# Side-chain changes in a minibinder for elongation factor P hydroxylase

The target was elongation factor P hydroxylase from Alteromonadales.

Target sequence: MHHVDELIALFERTFYADYTTRLVRGEDEPIYLPADENCGYHRIVFAHGFFASALHEIAHWLVAGAERRTREDYGYWYCPDGRSKEQQQAFEQVEVHPQAIEWALSLAAGFPFNVSADNLGGEQTCRFRFQQRVYDKLVRLIEQGFNARTERLLQALSQHYQQPYPLTPERVQWQGIQEQHDAL

Starting binder: RRLTREELYARAEAVIEEAREQKGLSPDITHALLMILRAYFDYLDDDDDEDDESVLENLIDDYEDFLDDSEDASEEDRAAFRLIADEFRELVDQ

In silico complex, binder last:
């Protein structure tokens, strides 16, 4: 059973001493807030209290470099008036890496993963192509190695949720990636 | 002399803007390339010391993937991108 309060506590145990960062339940919109004069720690705010939403925001934090983590962050693709077709395609391209990390975290937690692509077109080909890119990226990361923060969290999650560690490509295939052999 | 990450980003950004202004890159493709540029540089991990050649070649690969999936990128956009890629490679030779 996956309770977000356990994830909040596990994240704090893993990262607070070295990164002064906490995972925080928010309302409708996620945001990253660096420490300031009013709050002595950085906050990863995830929306709706969902376990999946928390993993999604953690994955973005894990890919963000040190300089990016000094700034308030509503997300790379915050467009209050919506996105053009080209902006949506650019969003999909830059989301491949964070969602591959989210998939790895989901495997380590024994939690189901689905790609997250707001405003993806209704066409099955575009959704399938994005999912394939996320899969290919995850397999490369498993083979080449994750960054240090990601490895640390994968290990902590796997131990807490009693999942195999390290990750292997077979685990990704067990998530039910469908081949396009019968697509018509 | 080696460029800082900020200098490399600013020069890459200027190359893309010049392509919009003078080489036929459409406004919508320009915006998309700039979004990808910003995200890519924000993903660079300060704990890993990637050299400038690898950074720009990986970015070029990401741009090629984007353009391969784009239904709306014109042949003029693709030609302008080839010039962008040449300019990026020139940045690291200096």

All structures and changes in binding described here were predicted, and none was measured.

## Helix 3 and the end of helix 2

The first mutant changed the binder from E to A at position 6, off the interface, and D to R at position 69, where aspartate formed salt bridges with target R129 and R133. Predicted binding improved, and both mutations were kept. The arginine lay against target R133 despite their like charges, and binder I29 and F66 gained packing on target E86, which may have compensated.

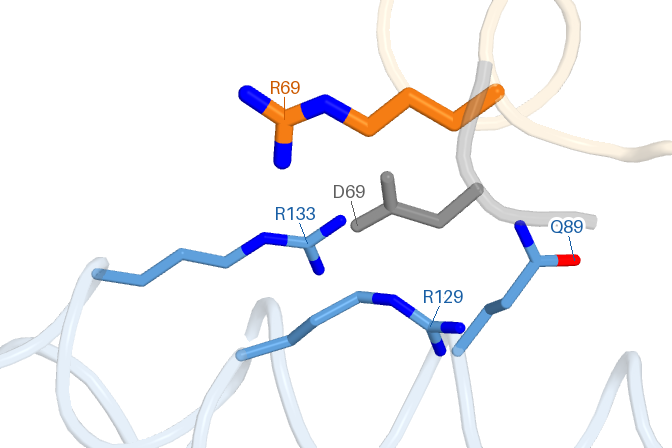
D (gray) to R (orange) at position 69, with target Q89, R129 and R133 in blue. Each close-up shows one of several predicted models, with close polar atoms joined by dashes; the text follows the consensus of the predictions, so the two can differ.

Next, Y to R at position 43 accompanied F to L at position 66. The tyrosine had touched target V63, Y76, V94 and P98, and the phenylalanine target E86, Q89 and A90. Predicted affinity decreased sharply. No reliable complex emerged, perhaps because both aromatic rings were lost together.

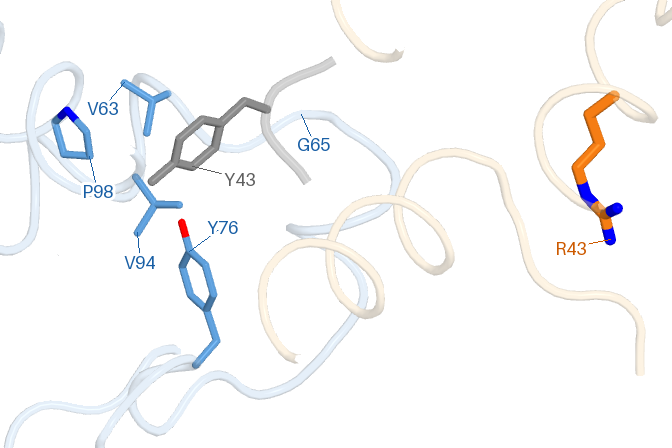
Y to R at position 43, overlaid on the earlier pose, with target V63, Y76, V94 and P98.

S to V at position 70 replaced a serine that only grazed target E86 and Q89. It was predicted to be advantageous and joined the running best. Valine packed against target Q89, plausibly because its methyl groups offered more surface.

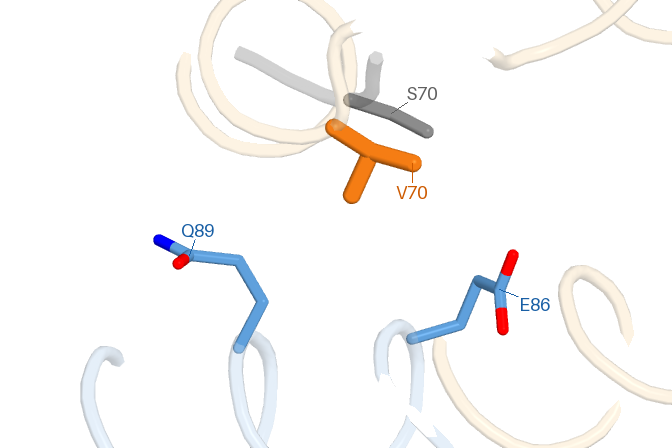
S to V at position 70, with target E86 and Q89.

R to P at position 1, off the interface, came with Y to E at position 43, where tyrosine packed on target V63 and P98 and hydrogen-bonded to the V94 backbone. Predicted affinity increased, and both were carried forward. Glutamate still touched target V63 and hydrogen-bonded to H97, suggesting that a polar partner could replace the ring's packing.

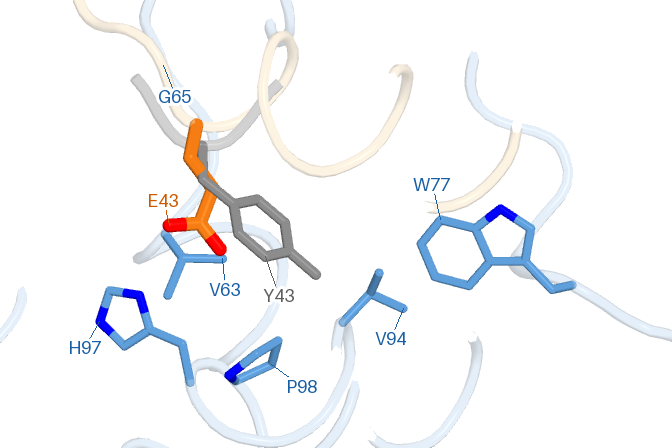
Y to E at position 43, with target V63, V94, H97 and P98.

## The central patch and the loop after helix 2

A to M at position 39 and F to M at position 66 altered an alanine facing target V94 and the ring lying on target E86, Q89 and A90. The mutant was expected to be a much weaker binder. Binder M39 reached target W77, but M66 merely brushed target Q89; a flexible chain probably substituted poorly for the broad ring.

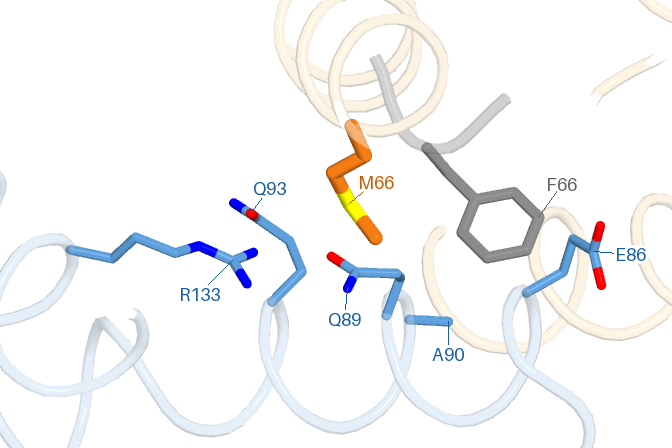
F to M at position 66, with target E86, Q89, A90 and Q93.

I to V at position 36 shortened a side chain resting on target A90. Predicted binding was greatly reduced. Valine retained that contact, but binder M35 lost target W77 and binder V70 lost target Q89, so the missing methyl group may have helped seat the helices.

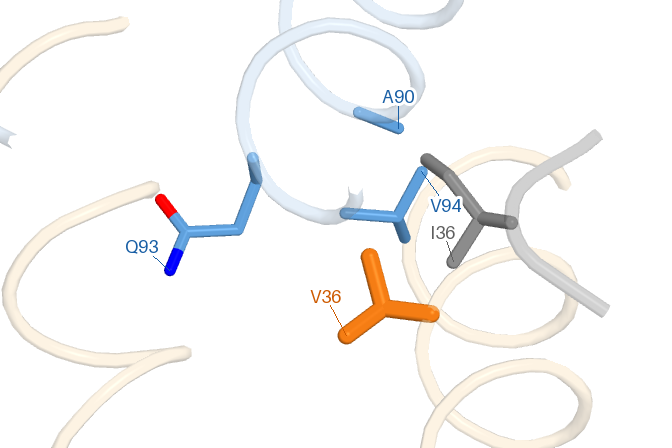
I to V at position 36, with target A90, Q93 and V94.

D to E at position 45 lengthened a loop residue that scarcely reached target G65 and A66. It was predicted to impair binding. Glutamate gained salt bridges with target R69 and R149 and a hydrogen bond to the A66 backbone. However, binder M35 left target F91, so peripheral gains possibly cost central packing.

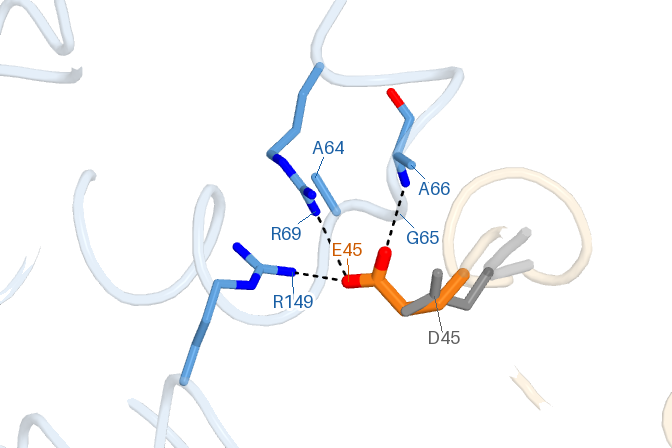
D to E at position 45, with target G65, A66, R69 and R149.

L to V at position 44, in light contact with target G65 and A66, was paired with F to M at position 66, over target E86, Q89 and A90. Predicted affinity fell steeply. Valine behaved much like leucine, whereas methionine again lost the ring's packing, making it the likelier cause.

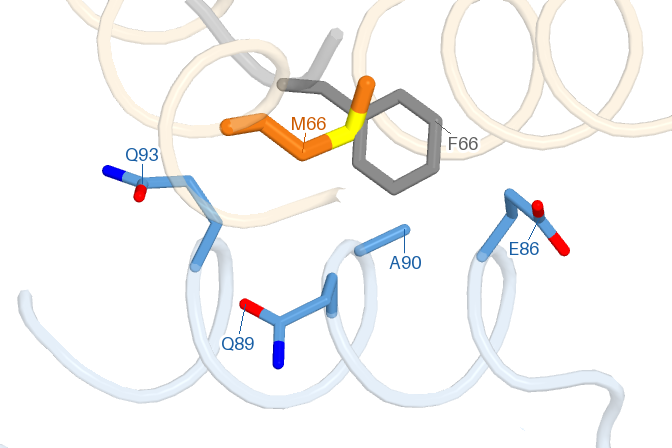
F to M at position 66, beside target E86, Q89 and A90.

D to N at position 28 removed a negative charge lying against target E86, alongside I to V at position 36, on target A90. The pair was predicted to be very damaging. Asparagine touched target S84 and E86, while binder V70 again lost target Q89. Judging by its effect alone, the valine could account for the decline.

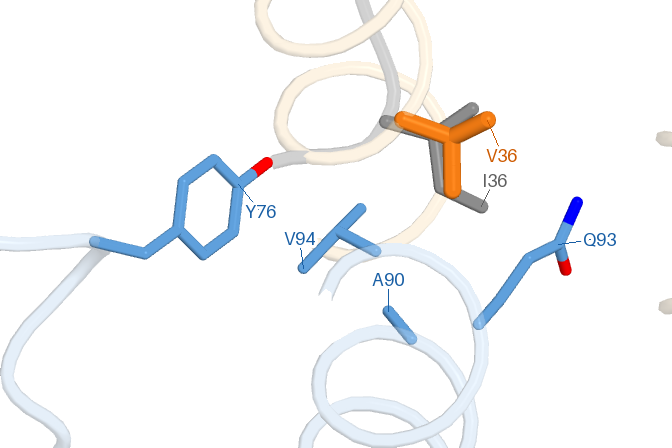
I to V at position 36, with target Y76, A90, Q93 and V94.

## The charged edges

One mutant combined D to G at position 42, D to S at position 45, D to N at position 62 and D to E at position 72. Binder D42 had formed salt bridges with target R68 and R71 and a backbone hydrogen bond with G65. The other aspartates respectively skimmed target G65 and A66, bonded through the backbone to Q93, and paired with K85. Predicted binding was severely reduced. No dependable pose was found; losing the charge and helical stability at position 42 may have contributed.

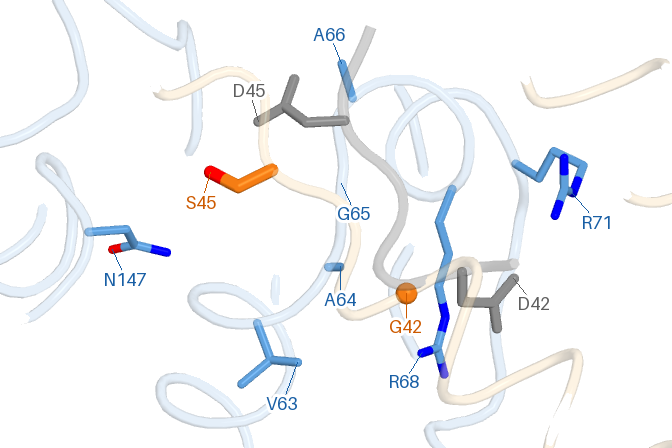
D to G at position 42 and D to S at position 45, with target G65, A66, R68 and R71.

Another carried R to E at position 38, D to P at position 42, E to W at position 43 and D to N at position 62. The old residues had respectively grazed target W77, paired with R68 and R71, bonded to H97, and bonded to Q93. A far weaker binder was expected. Binder E38 now paired with target R68, proline made no lasting contact, and tryptophan moved onto target G65, E67, R68 and R71. Proline in a helix, beside a bulky ring, probably shifted the docking.

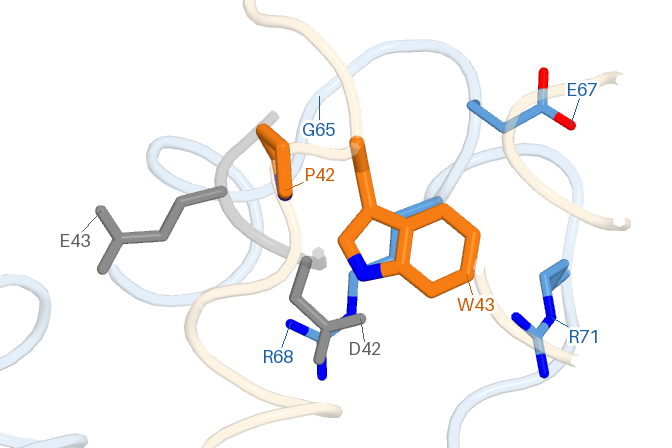
E to W at position 43 and D to P at position 42, with the old binder overlaid on the new pose beside target G65, E67, R68 and R71.

D to E at position 72 was then made alone, at the salt bridge to target K85. Predicted affinity decreased. Both the bridge and the proximity to target E86 persisted, so the contacts did not explain the result.

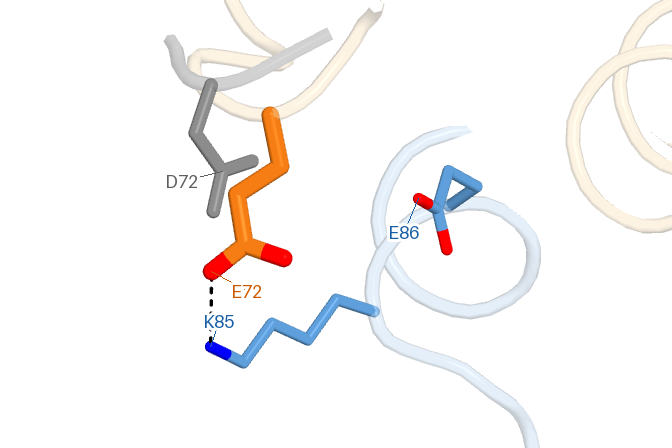
D to E at position 72, with target K85 and E86.

D to W at position 42 and F to I at position 66 replaced the partner of target R68 and R71 and the ring on target E86, Q89 and A90. Together they were predicted to impair binding greatly. The binder could not be placed with confidence, plausibly because tryptophan cannot form salt bridges and isoleucine lacks a flat face.

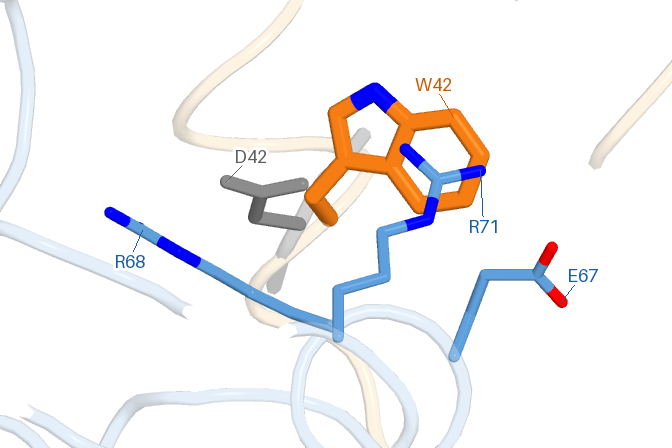
D to W at position 42, with target E67, R68 and R71.

A to E at position 39, facing target V94, came with D to I at position 46, just within reach of target A66 and E67. Predicted binding dropped substantially. Glutamate added contact with target Y76, and isoleucine packed on target A66 and E67, but burying a charge beside target V94 may have outweighed this.

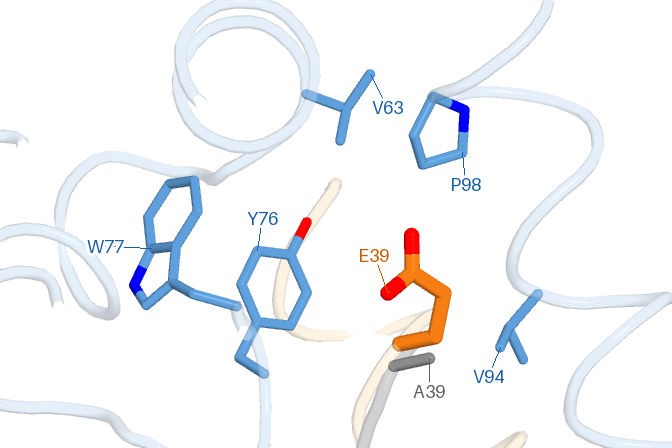
A to E at position 39, with target Y76, W77 and V94.

## Along the target helix bearing E86 and A90

The next mutant combined I to M at position 29, H to D at position 31, D to Q at position 62 and E to G at position 71. The first three positions contacted target E86, Q87 and Q93 respectively, and the fourth had no stable partner. Predicted binding improved, making this the running best. Those contacts survived, binder M35 gained target V94, and binder D72 no longer sat near target E86. Closer packing and less repulsion may have helped, although no single mutation could be credited.

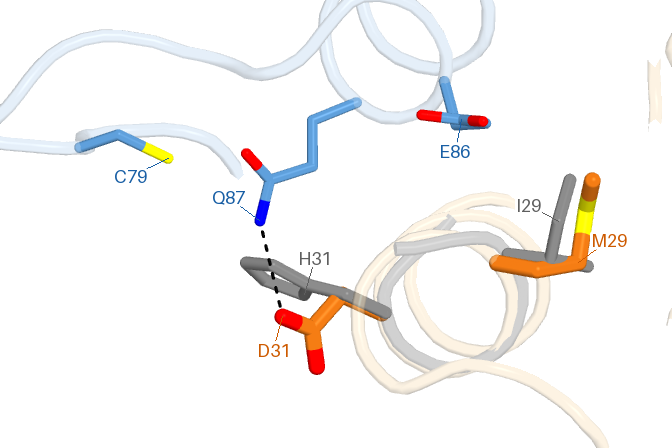
H to D at position 31 and I to M at position 29, with target C79, E86 and Q87.

L to I at position 44, which brushed target G65, accompanied R to K at position 69, which lay on target Q89 and R133. Predicted binding was essentially unchanged, and the running best was retained. Isoleucine made no lasting contact, while lysine reproduced arginine's packing, suggesting that either long, basic side chain could serve.

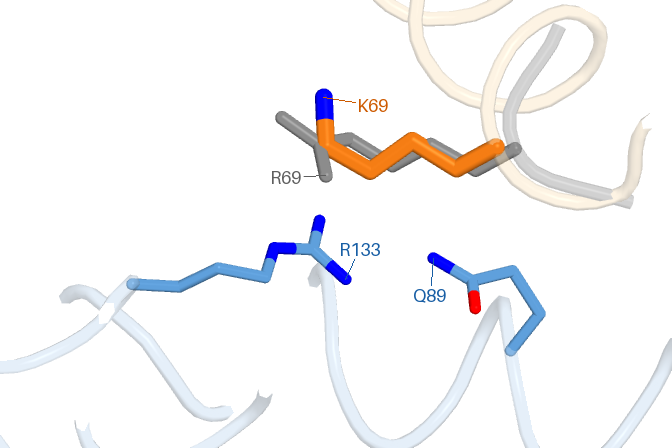
R to K at position 69, with target Q89 and R133.

I to V at position 36, still on target A90, was repeated in this newer background. It was predicted to be damaging. Valine kept its contact, but binder D28 lost its packing on target E86, again hinting at altered seating of the helix.

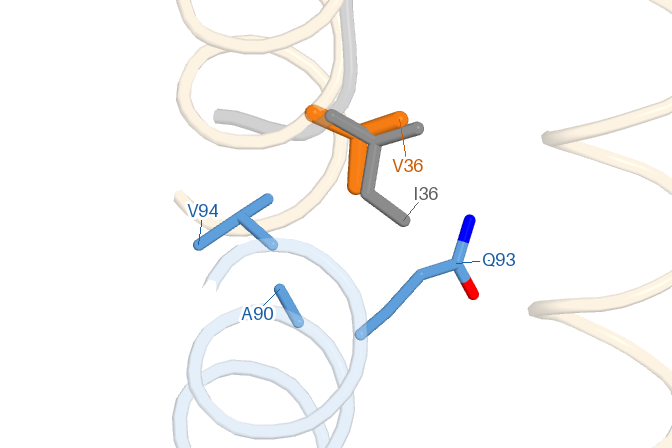
I to V at position 36, beside target A90, Q93 and V94.

D to S at position 28, M to A at position 35, L to A at position 44 and F to L at position 66 came together. The aspartate had touched target S84 and E86, and the methionine target W77, A90, F91 and V94; the leucine had skimmed target G65, and the phenylalanine had covered target E86, Q89 and A90. Predicted affinity decreased greatly. Serine hydrogen-bonded to target E86, but binder A35 hardly reached target V94 and binder L66 lost target E86. Emptying the hydrophobic site around position 35 was a likely contributor.

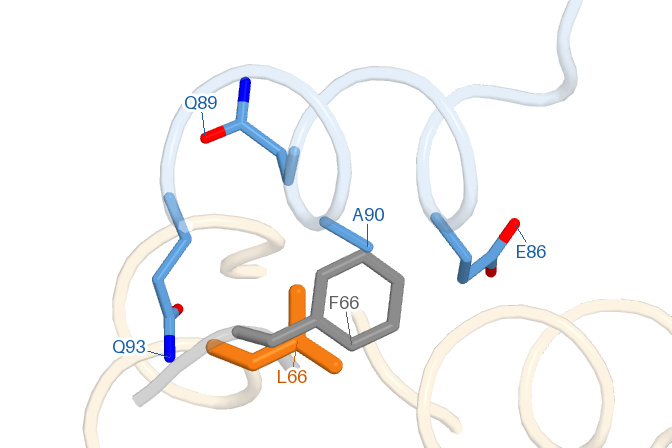
F to L at position 66, with target E86, Q89, A90 and Q93.

## The interface as a whole

The best design carried P1, A6, M29, D31, E43, Q62, R69, V70 and G71, and was expected to be a much stronger binder than the starting design.

Final binder: PRLTRAELYARAEAVIEEAREQKGLSPDMTDALLMILRAYFDELDDDDDEDDESVLENLIDQYEDFLDRVGDASEEDRAAFRLIADEFRELVDQ

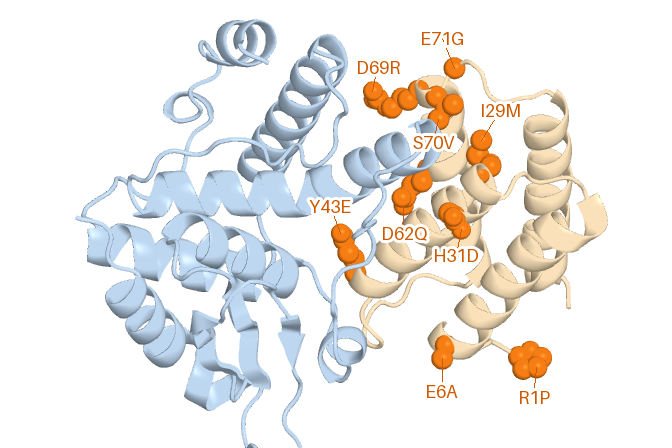
The final complex, with the target pale blue, the binder pale orange and side chains that differ from the start as orange spheres.

The predictions favored a nonpolar binder core: a long M35 against target W77, A90, F91 and V94, I36 on target A90, a small A39 on target V94, and an aromatic F66 across target E86, Q89 and A90, with V70 adding packing on target Q89. Of these, only positions 36 and 70 were tested in isolation. Around the core, they favored acidic binder residues with specific partners: D42 for target R68 and R71, E43 for target H97, and D72 for target K85. Position 69 accepted arginine or lysine.

The predictions argued against shortening binder I36 or lengthening D45 or D72. Every mutant that replaced binder M35, A39, D42 or F66 also fared far worse, though always with other mutations present. New salt bridges to target R69 and R149 appeared only alongside lost central packing and weaker predicted binding, which favored preserving the core over extending the rim.